The target is a DUF2007 domain-containing protein from a Flavobacteriales bacterium.

Target sequence: MGNWTLIFSAGSPHEAEMVRGRLEEHGINAVVMDQGSRLYPPLADVGVYVEPDHAVRAMHILRNSSEA

Starting nanobody, numbered sequentially along the chain: QVQLVESGGGSVQAGGSLRLSCAASGKISSFVAVGWFRQAPGKEREGVAALSIGDGRTYYADSVKGRFTVSLDNAKNTVYLQMNSLKPEDTALYYCAATRIVVLDGLDEDEYDYWGQGTQVTVSA

The predicted pose of the binder on its target:
Amino acid sequence: MGNWTLIFSAGSPHEAEMVRGRLEEHGINAVVMDQGSRLYPPLADVGVYVEPDHAVRAMHILRNSSEA
Amino acid sequence: QVQLVESGGGSVQAGGSLRLSCAASGKISSFVAVGWFRQAPGKEREGVAALSIGDGRTYYADSVKGRFTVSLDNAKNTVYLQMNSLKPEDTALYYCAATRIVVLDGLDEDEYDYWGQGTQVTVSA
Repeated sequence: MGNWTLIFSAGSPHEAEMVRGRLEEHGINAVVMDQGSRLYPPLADVGVYVEPDHAVRAMHILRNSSEA
Repeated sequence: QVQLVESGGGSVQAGGSLRLSCAASGKISSFVAVGWFRQAPGKEREGVAALSIGDGRTYYADSVKGRFTVSLDNAKNTVYLQMNSLKPEDTALYYCAATRIVVLDGLDEDEYDYWGQGTQVTVSA
């Protein structure tokens, strides 16, 4: 998972898996990873990551769904 | 679930300074971006400043560059908007907004899902 990029910061592992599943339904491989307290100010405990060339499409999918 | 609350608004004379605060009921760092927006009476809401928490990138409207600074204090669970050299045209209701989805343009209100109710800033000549 060398250069995958963060797309969504989840409040729980369950939420992250739901987002990952949504992205995979649309053909986007996604990975859930623990973010913890790391290099920058800590993000949420769990993040959803995608390959960089899918990032814009992933953002679009998630934003269209969250407004329902 | 998550609520955003702005504070620090008030009245000030032109040339003065104010610092706005945005606090969240949950961890502010659970968002990937926090933005400040403002709406003057009879005008459309516009983006003012934003912070992408994950990479530290900042966004500023041209009208506030050099005068406003957005920052995060993780220990206090708060995002600030420091407003210096205030002008009468900065008078508006200022909103804090946040999202958990990475932003492309931090000043585009359509990218933000969570909104506060606003704090009034009034700058008199």

Every structure and every shift in binding described here comes from computation, not from measurement.

The first trial is T99S/R100I, in the binder's CDR3. Thr99 only grazes target Arg63, while Arg100 lies against target Phe8 and Ser9, pairs backbones with Ser9 and forms a salt bridge with Glu15. When it comes to this pair, predicted binding gets worse. The variant has no dependable pose, so the missing salt bridge is only a suspect, and the starting sequence remains the working design.

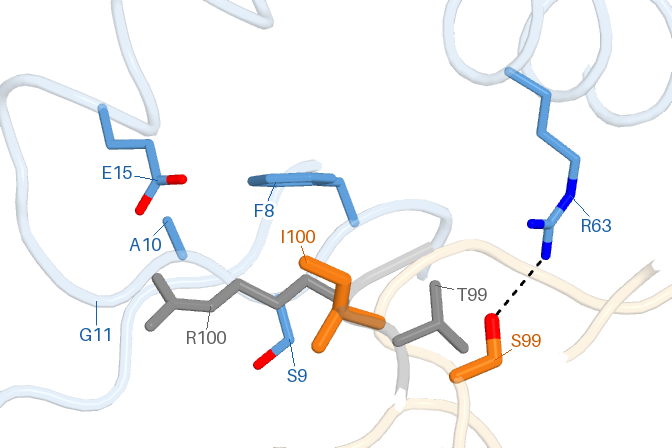
T99S/R100I near target Phe8, Ser9, Glu15 and Arg63, with old side chains in gray, new ones in orange and target residues in blue. Only one of the repeated predictions is pictured each time, with dashes for its possible hydrogen bonds; only those that persist from model to model count as bonds in the text.

V102N changes a CDR3 valine that rests on target Ile7 and Met59 and hydrogen-bonds through its backbone to Ile7 and Arg63. In this variant, predicted recognition of the target is greatly improved. Asn102 keeps those contacts and adds a hydrogen bond to the backbone of target Leu6, while binder Val32 also settles against Leu6. Both additions may help secure the binder along this strand. The swap joins the working design.

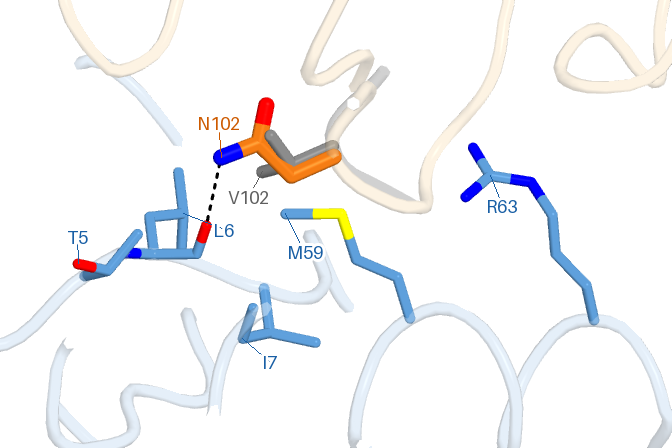
V102N with target Leu6, Ile7, Met59 and Arg63.

In CDR1, K27Y replaces a lysine that forms a salt bridge with target Asp45. The binder's modelled hold on the target is about unchanged, and the swap is not kept. Tyr27 finds no lasting contact, and binder Arg100 stops leaning on target Ser9. The bridge to Asp45 is apparently worth little, as is common for ion pairs exposed to water.

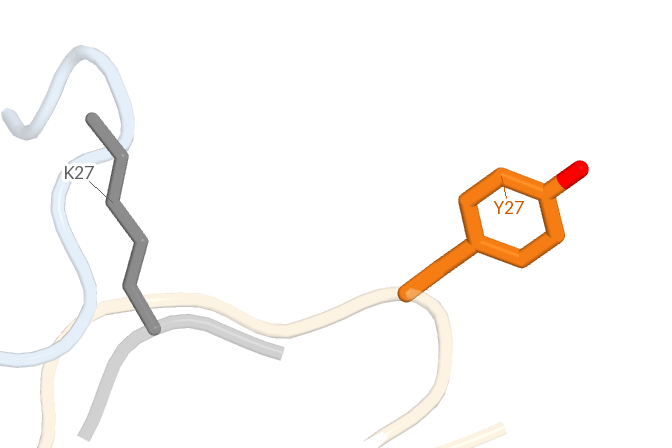
K27Y, with the old binder laid onto the new pose and no target residue near enough to draw.

R100Y/V103E changes both the arginine that reaches target Glu15 and a valine that just brushes target Met59 and Arg63. Once the pair is introduced, the nanobody is predicted to be a much weaker binder, and it cannot be placed reliably. Removing a positive charge and adding a negative one may suit this surface poorly, but the blame cannot be divided from this trial alone.

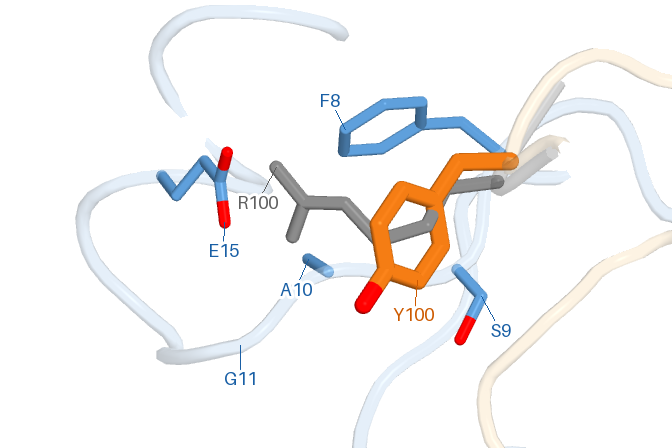
R100Y from the double variant, laid onto the earlier design's pose beside target Phe8, Ser9 and Glu15.

T99F puts an aromatic ring in place of the threonine at the fringe of target Arg63. With it, the computed association deteriorates sharply. There is no trustworthy pose to explain why, though the ring may be too bulky for the base of CDR3.

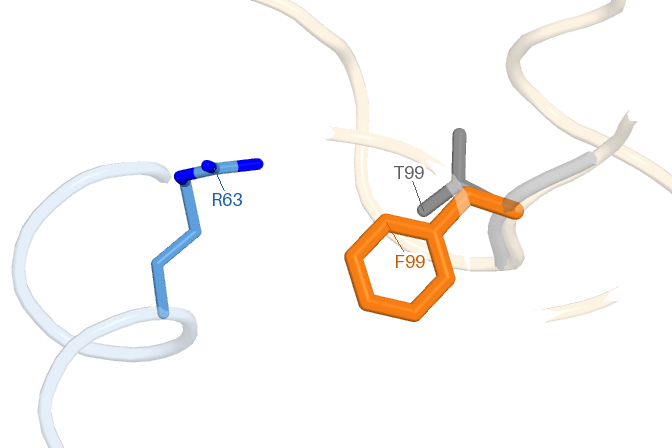
T99F beside target Arg63.

V32R alters a CDR1 valine that sits on target Leu6, Phe8 and Ser9. Here, predicted binding gets worse. Arg32 touches Leu6 and bonds to its backbone but gives up Phe8 and Ser9. Binder Ser30 and Asn102 also lose their hydrogen bonds to target Ser9 and Leu6, respectively, and binder Arg100 loses its packing against Ser9. A long, charged side chain seems to unsettle more than its new bond repays.

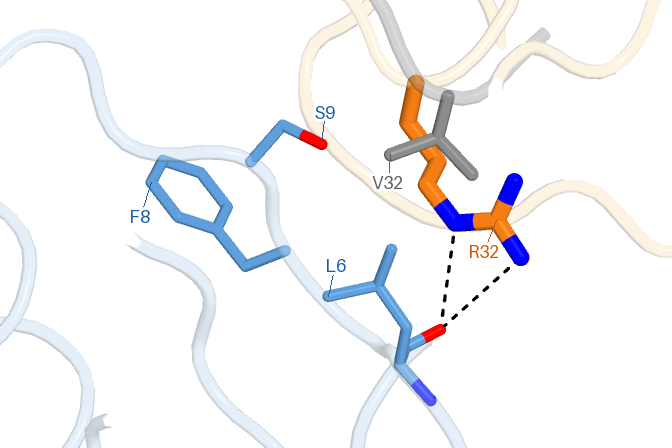
V32R with target Leu6, Phe8 and Ser9.

E111Y replaces a CDR3 glutamate that lies against target Arg63 and hydrogen-bonds to it through the backbone. In this variant, computed recognition is poorer than in the working design. Tyr111 keeps both interactions, and binder Ser29 even gains a contact with target Leu43, so the contacts do not explain the drop. Charge might, since Glu111 forms a salt bridge with Arg63 in the starting model.

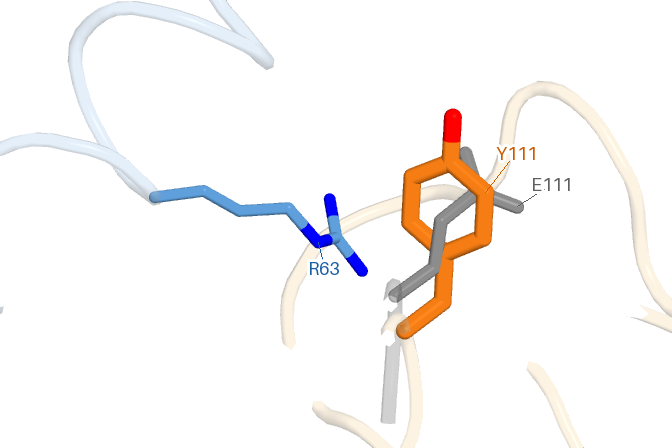
E111Y beside target Arg63.

R100Y now comes alone, at the arginine that spans target Phe8, Ser9 and Glu15. With this swap, the binder's predicted hold loosens. Tyr100 preserves the packing against Phe8 and Ser9 and the backbone pairing, leaving the salt bridge as the evident loss and the likely cause. The drop is smaller than with R100Y/V103E, which suggests that Glu103 does harm of its own in that pair.

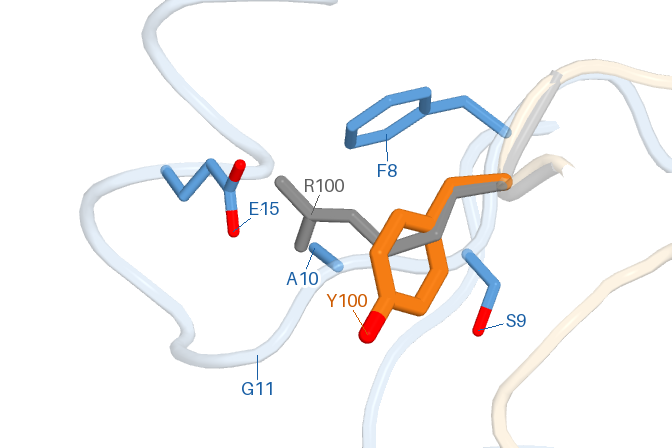
R100Y with target Phe8, Ser9 and Glu15.

S29R/R100N puts an arginine at a CDR1 serine that skims target Ser9, Pro42, Leu43 and Ala44, and removes the one paired with target Glu15. Once both are in, the nanobody becomes a weaker binder in the model. Asn100 retains Phe8 and the backbone pairing but loses the bridge and the packing against Ser9. Arg29 only grazes target Ser9 and Asp45, so a positive charge placed there appears to be no substitute.

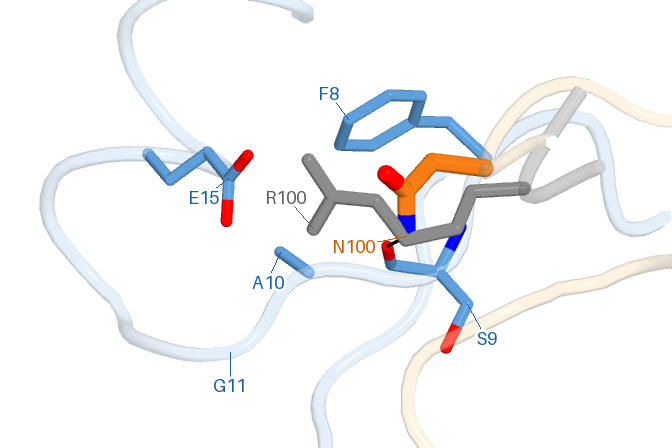
R100N with target Phe8, Ser9 and Glu15.

S29H/D110Q changes the same lightly engaged serine and a CDR3 aspartate with no persistent target contact. The predicted association seems to hold, and the working design stays as it is. His29 barely reaches target Asp45, Gln110 remains unengaged, and binder Arg100 loses its packing against target Serine 9. Both swapped positions look peripheral enough to tolerate these residues.

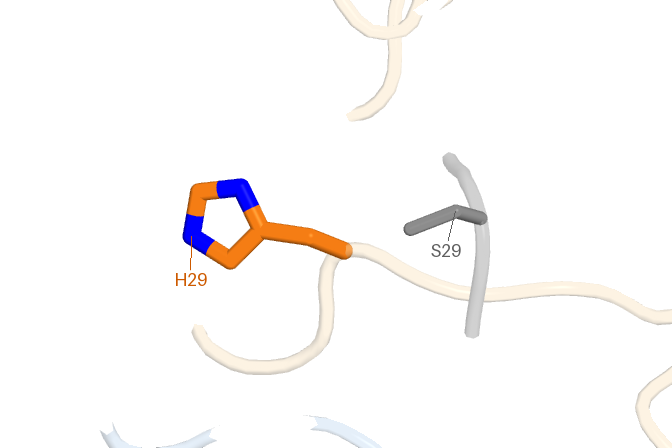
S29H, with the old binder laid onto the new pose and no target residue close enough to show.

N102T replaces the asparagine that bonds to the backbone of target Leu6 and also engages Ile7, Met59 and Arg63. For this swap, computed binding gets worse. Thr102 makes the same contacts, Leu6 bond included, but binder Val32 comes away from Leu6. That hydrogen bond alone therefore seems insufficient to explain asparagine's advantage. Threonine branches at the beta carbon, like the original valine, and that shape may fit less well.

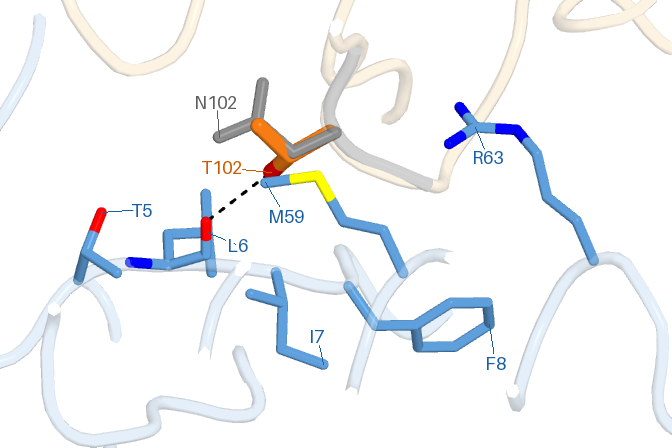
N102T with target Leu6, Ile7, Met59 and Arg63.

G54L/I101W enlarges a CDR2 glycine at the edge of target Leu6 and Leu43, and a CDR3 isoleucine nestled among target Phe8, Leu62 and Arg63, its backbone bonded to Arg63. In this variant, predicted recognition is far poorer. Leu54 meets Leu6, while binder Val32 loses it. Trp101 keeps Phe8 and Leu62 and reaches target Val19, but lets go of Arg63 entirely. The indole may be too large to seat the loop between strand and helix, though Leu54 could share the blame.

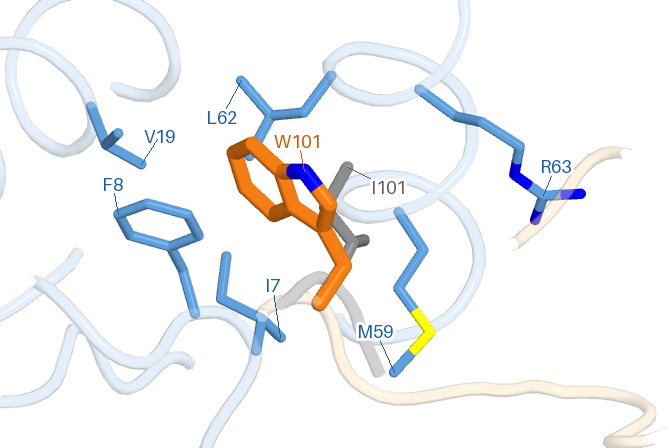
I101W among target Phe8, Val19, Leu62 and Arg63.

R100S trims the arginine that covers target Phe8 and Ser9 and pairs with Glu15. With serine there, the modelled hold loosens. Ser100 still touches Phe8 and pairs backbones with Ser9, but the bridge and the Ser9 packing are gone. A small polar group presumably lacks both the reach and the charge that Glu15 calls for.

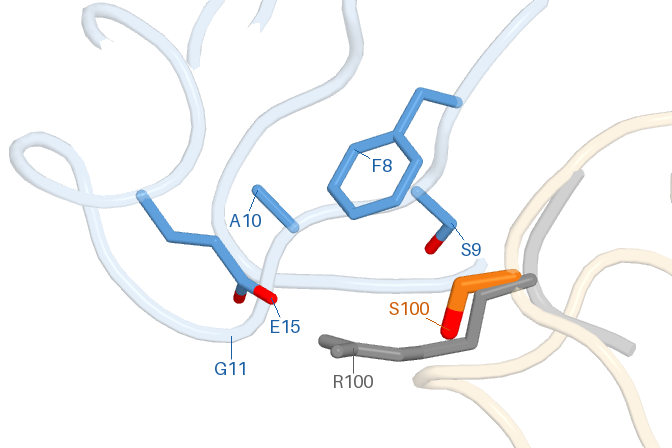
R100S with target Phe8, Ser9 and Glu15.

E111K reverses the charge of the glutamate lying against target Arg63. Once it is introduced, the nanobody is expected to bind more weakly. Lys111 keeps the packing and the backbone hydrogen bond, just as tyrosine does. Since both replacements preserve the contacts and still fall short, a negative charge near Arg63 is probably what counts.

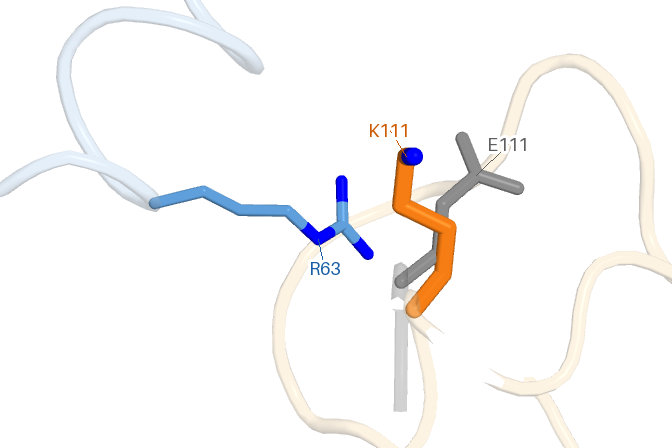
E111K beside target Arg63.

S29D/S30N changes neighboring CDR1 serines, the first skimming the target loop around Leu43 and the second bonded through its backbone to target Ser9. With these swaps, the computed association deteriorates. Asn30 keeps that bond, but Asp29 sits close to target Asp45, and binder Arg100 no longer rests on Ser9. Repulsion between the aspartates is a plausible cause, although neither swap is tested alone.

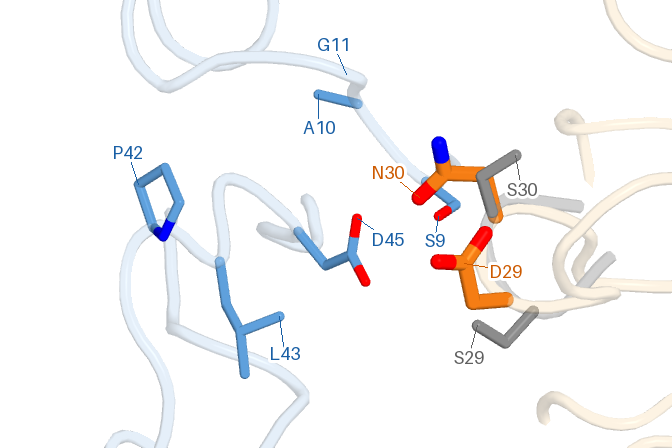
S29D/S30N near target Ser9, Pro42, Leu43 and Asp45.

R100L puts a purely hydrophobic side chain where arginine meets target Phe8, Ser9 and Glu15. When it comes to leucine, predicted binding gets worse. Leu100 keeps Phe8 and the backbone pairing, without the bridge or the Ser9 packing. That packing also disappears in trials that cost nothing, and tyrosine keeps it yet falls short, so the bridge to Glu15 is the best common explanation.

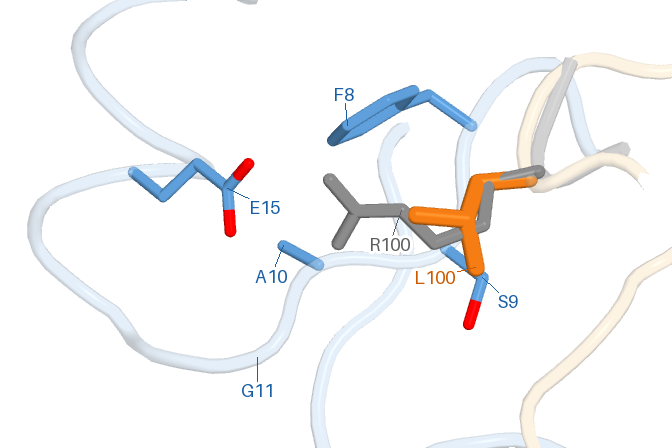
R100L with target Phe8, Ser9 and Glu15.

S30G/V32L changes the serine whose backbone bonds to target Ser9 and the valine on target Leu6, Phe8 and Ser9. In this variant, predicted recognition is improved over the working design. Gly30 and Leu32 have the same partners as before, so the contacts offer no clear reason. Leucine may fill the space over the strand more fully, or glycine may let CDR1 relax. Both swaps are carried forward alongside Asn102.

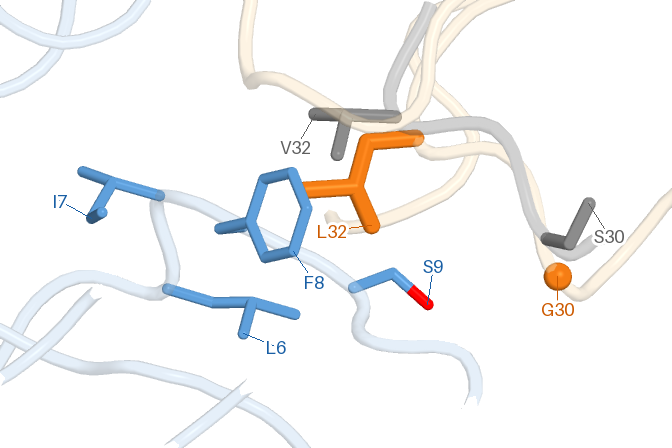
S30G/V32L along target Leu6, Ile7, Phe8 and Ser9.

N102I/V103W replaces the asparagine that engages target Leu6, Ile7, Met59 and Arg63, together with the adjacent valine that only brushes Met59 and Arg63. With this pair, the predicted hold loosens greatly, and no convincing pose emerges. Isoleucine brings beta branching back to position 102, and Trp103 may crowd the loop, but both explanations are conjecture.

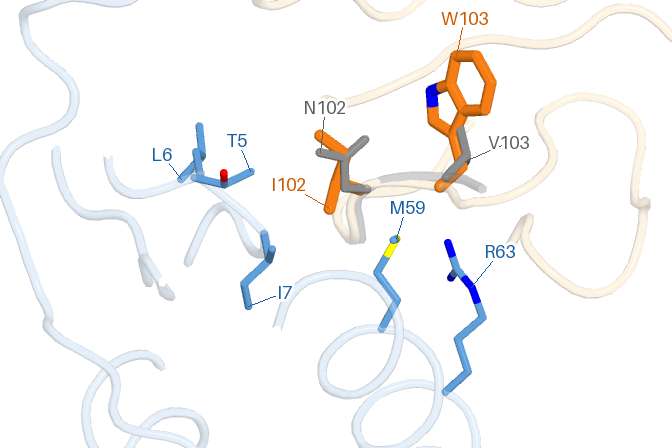
N102I/V103W near target Leu6, Ile7, Met59 and Arg63.

N102W exchanges that same asparagine, with its side-chain bond to the backbone of target Leu6, for tryptophan. Once it is introduced, the nanobody is predicted to be a tighter binder. Trp102 gives up the Leu6 bond but keeps the backbone bonds to target Ile7 and Arg63, and its packing spreads from Ile7 and Met59 to Thr5, Ala55 and Val56. Covering this largely nonpolar patch between strand and helix probably outweighs the lost bond, and the swap is kept.

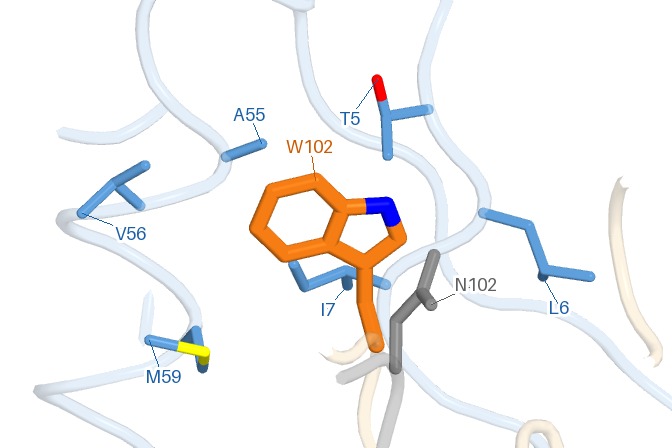
N102W among target Thr5, Ile7, Ala55, Val56 and Met59.

The best design overall carries S30G/V32L/V102W relative to the start. It is predicted to bind far better than the starting nanobody, with a confidently modelled interface.

Final sequence: QVQLVESGGGSVQAGGSLRLSCAASGKISGFLAVGWFRQAPGKEREGVAALSIGDGRTYYADSVKGRFTVSLDNAKNTVYLQMNSLKPEDTALYYCAATRIWVLDGLDEDEYDYWGQGTQVTVSA

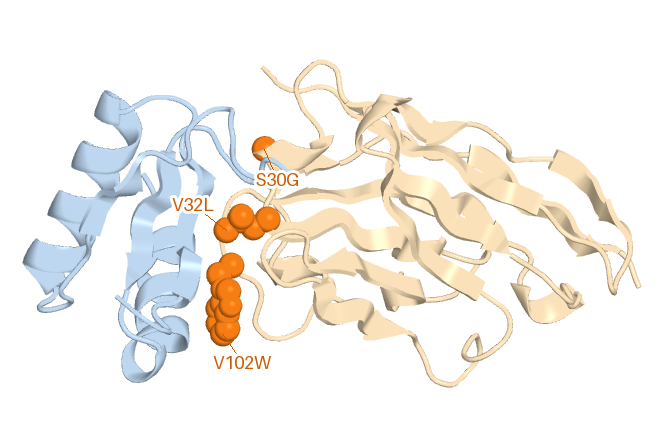
The whole final complex, with the target in pale blue, the binder in pale orange and the side chains that differ from the start as orange spheres.

For this target, the predictions favor a CDR3 that pairs its backbone with the strand at target Ile7 and Ser9 while laying side chains against the neighboring helix. Binder position 100 does best as arginine, probably because it reaches target Glu15. Position 102 does best as tryptophan, spanning strand and helix, with asparagine ahead of valine and threonine. Binder Ile101 and Leu104 supply aliphatic packing, the first against target Phe8, Met59 and Leu62 and the second against Val56 and Met59. Target Arg63 is held by the backbones of binder residues 101 and 102, by Thr99 and by Glu111, where an acidic side chain is preferred. In CDR1, the favored combination is Gly30 with a hydrophobic Leu32 lying across the target strand, while binder positions 27 and 110 appear to matter little.

The predictions argue against removing the charge at binder position 100 or 111, placing arginine at 32 or placing phenylalanine at 99. Tryptophan at 101, leucine at 54, glutamate or tryptophan at 103, and aspartate at 29 near target Asp45 also warrant caution, though each appears only alongside another swap.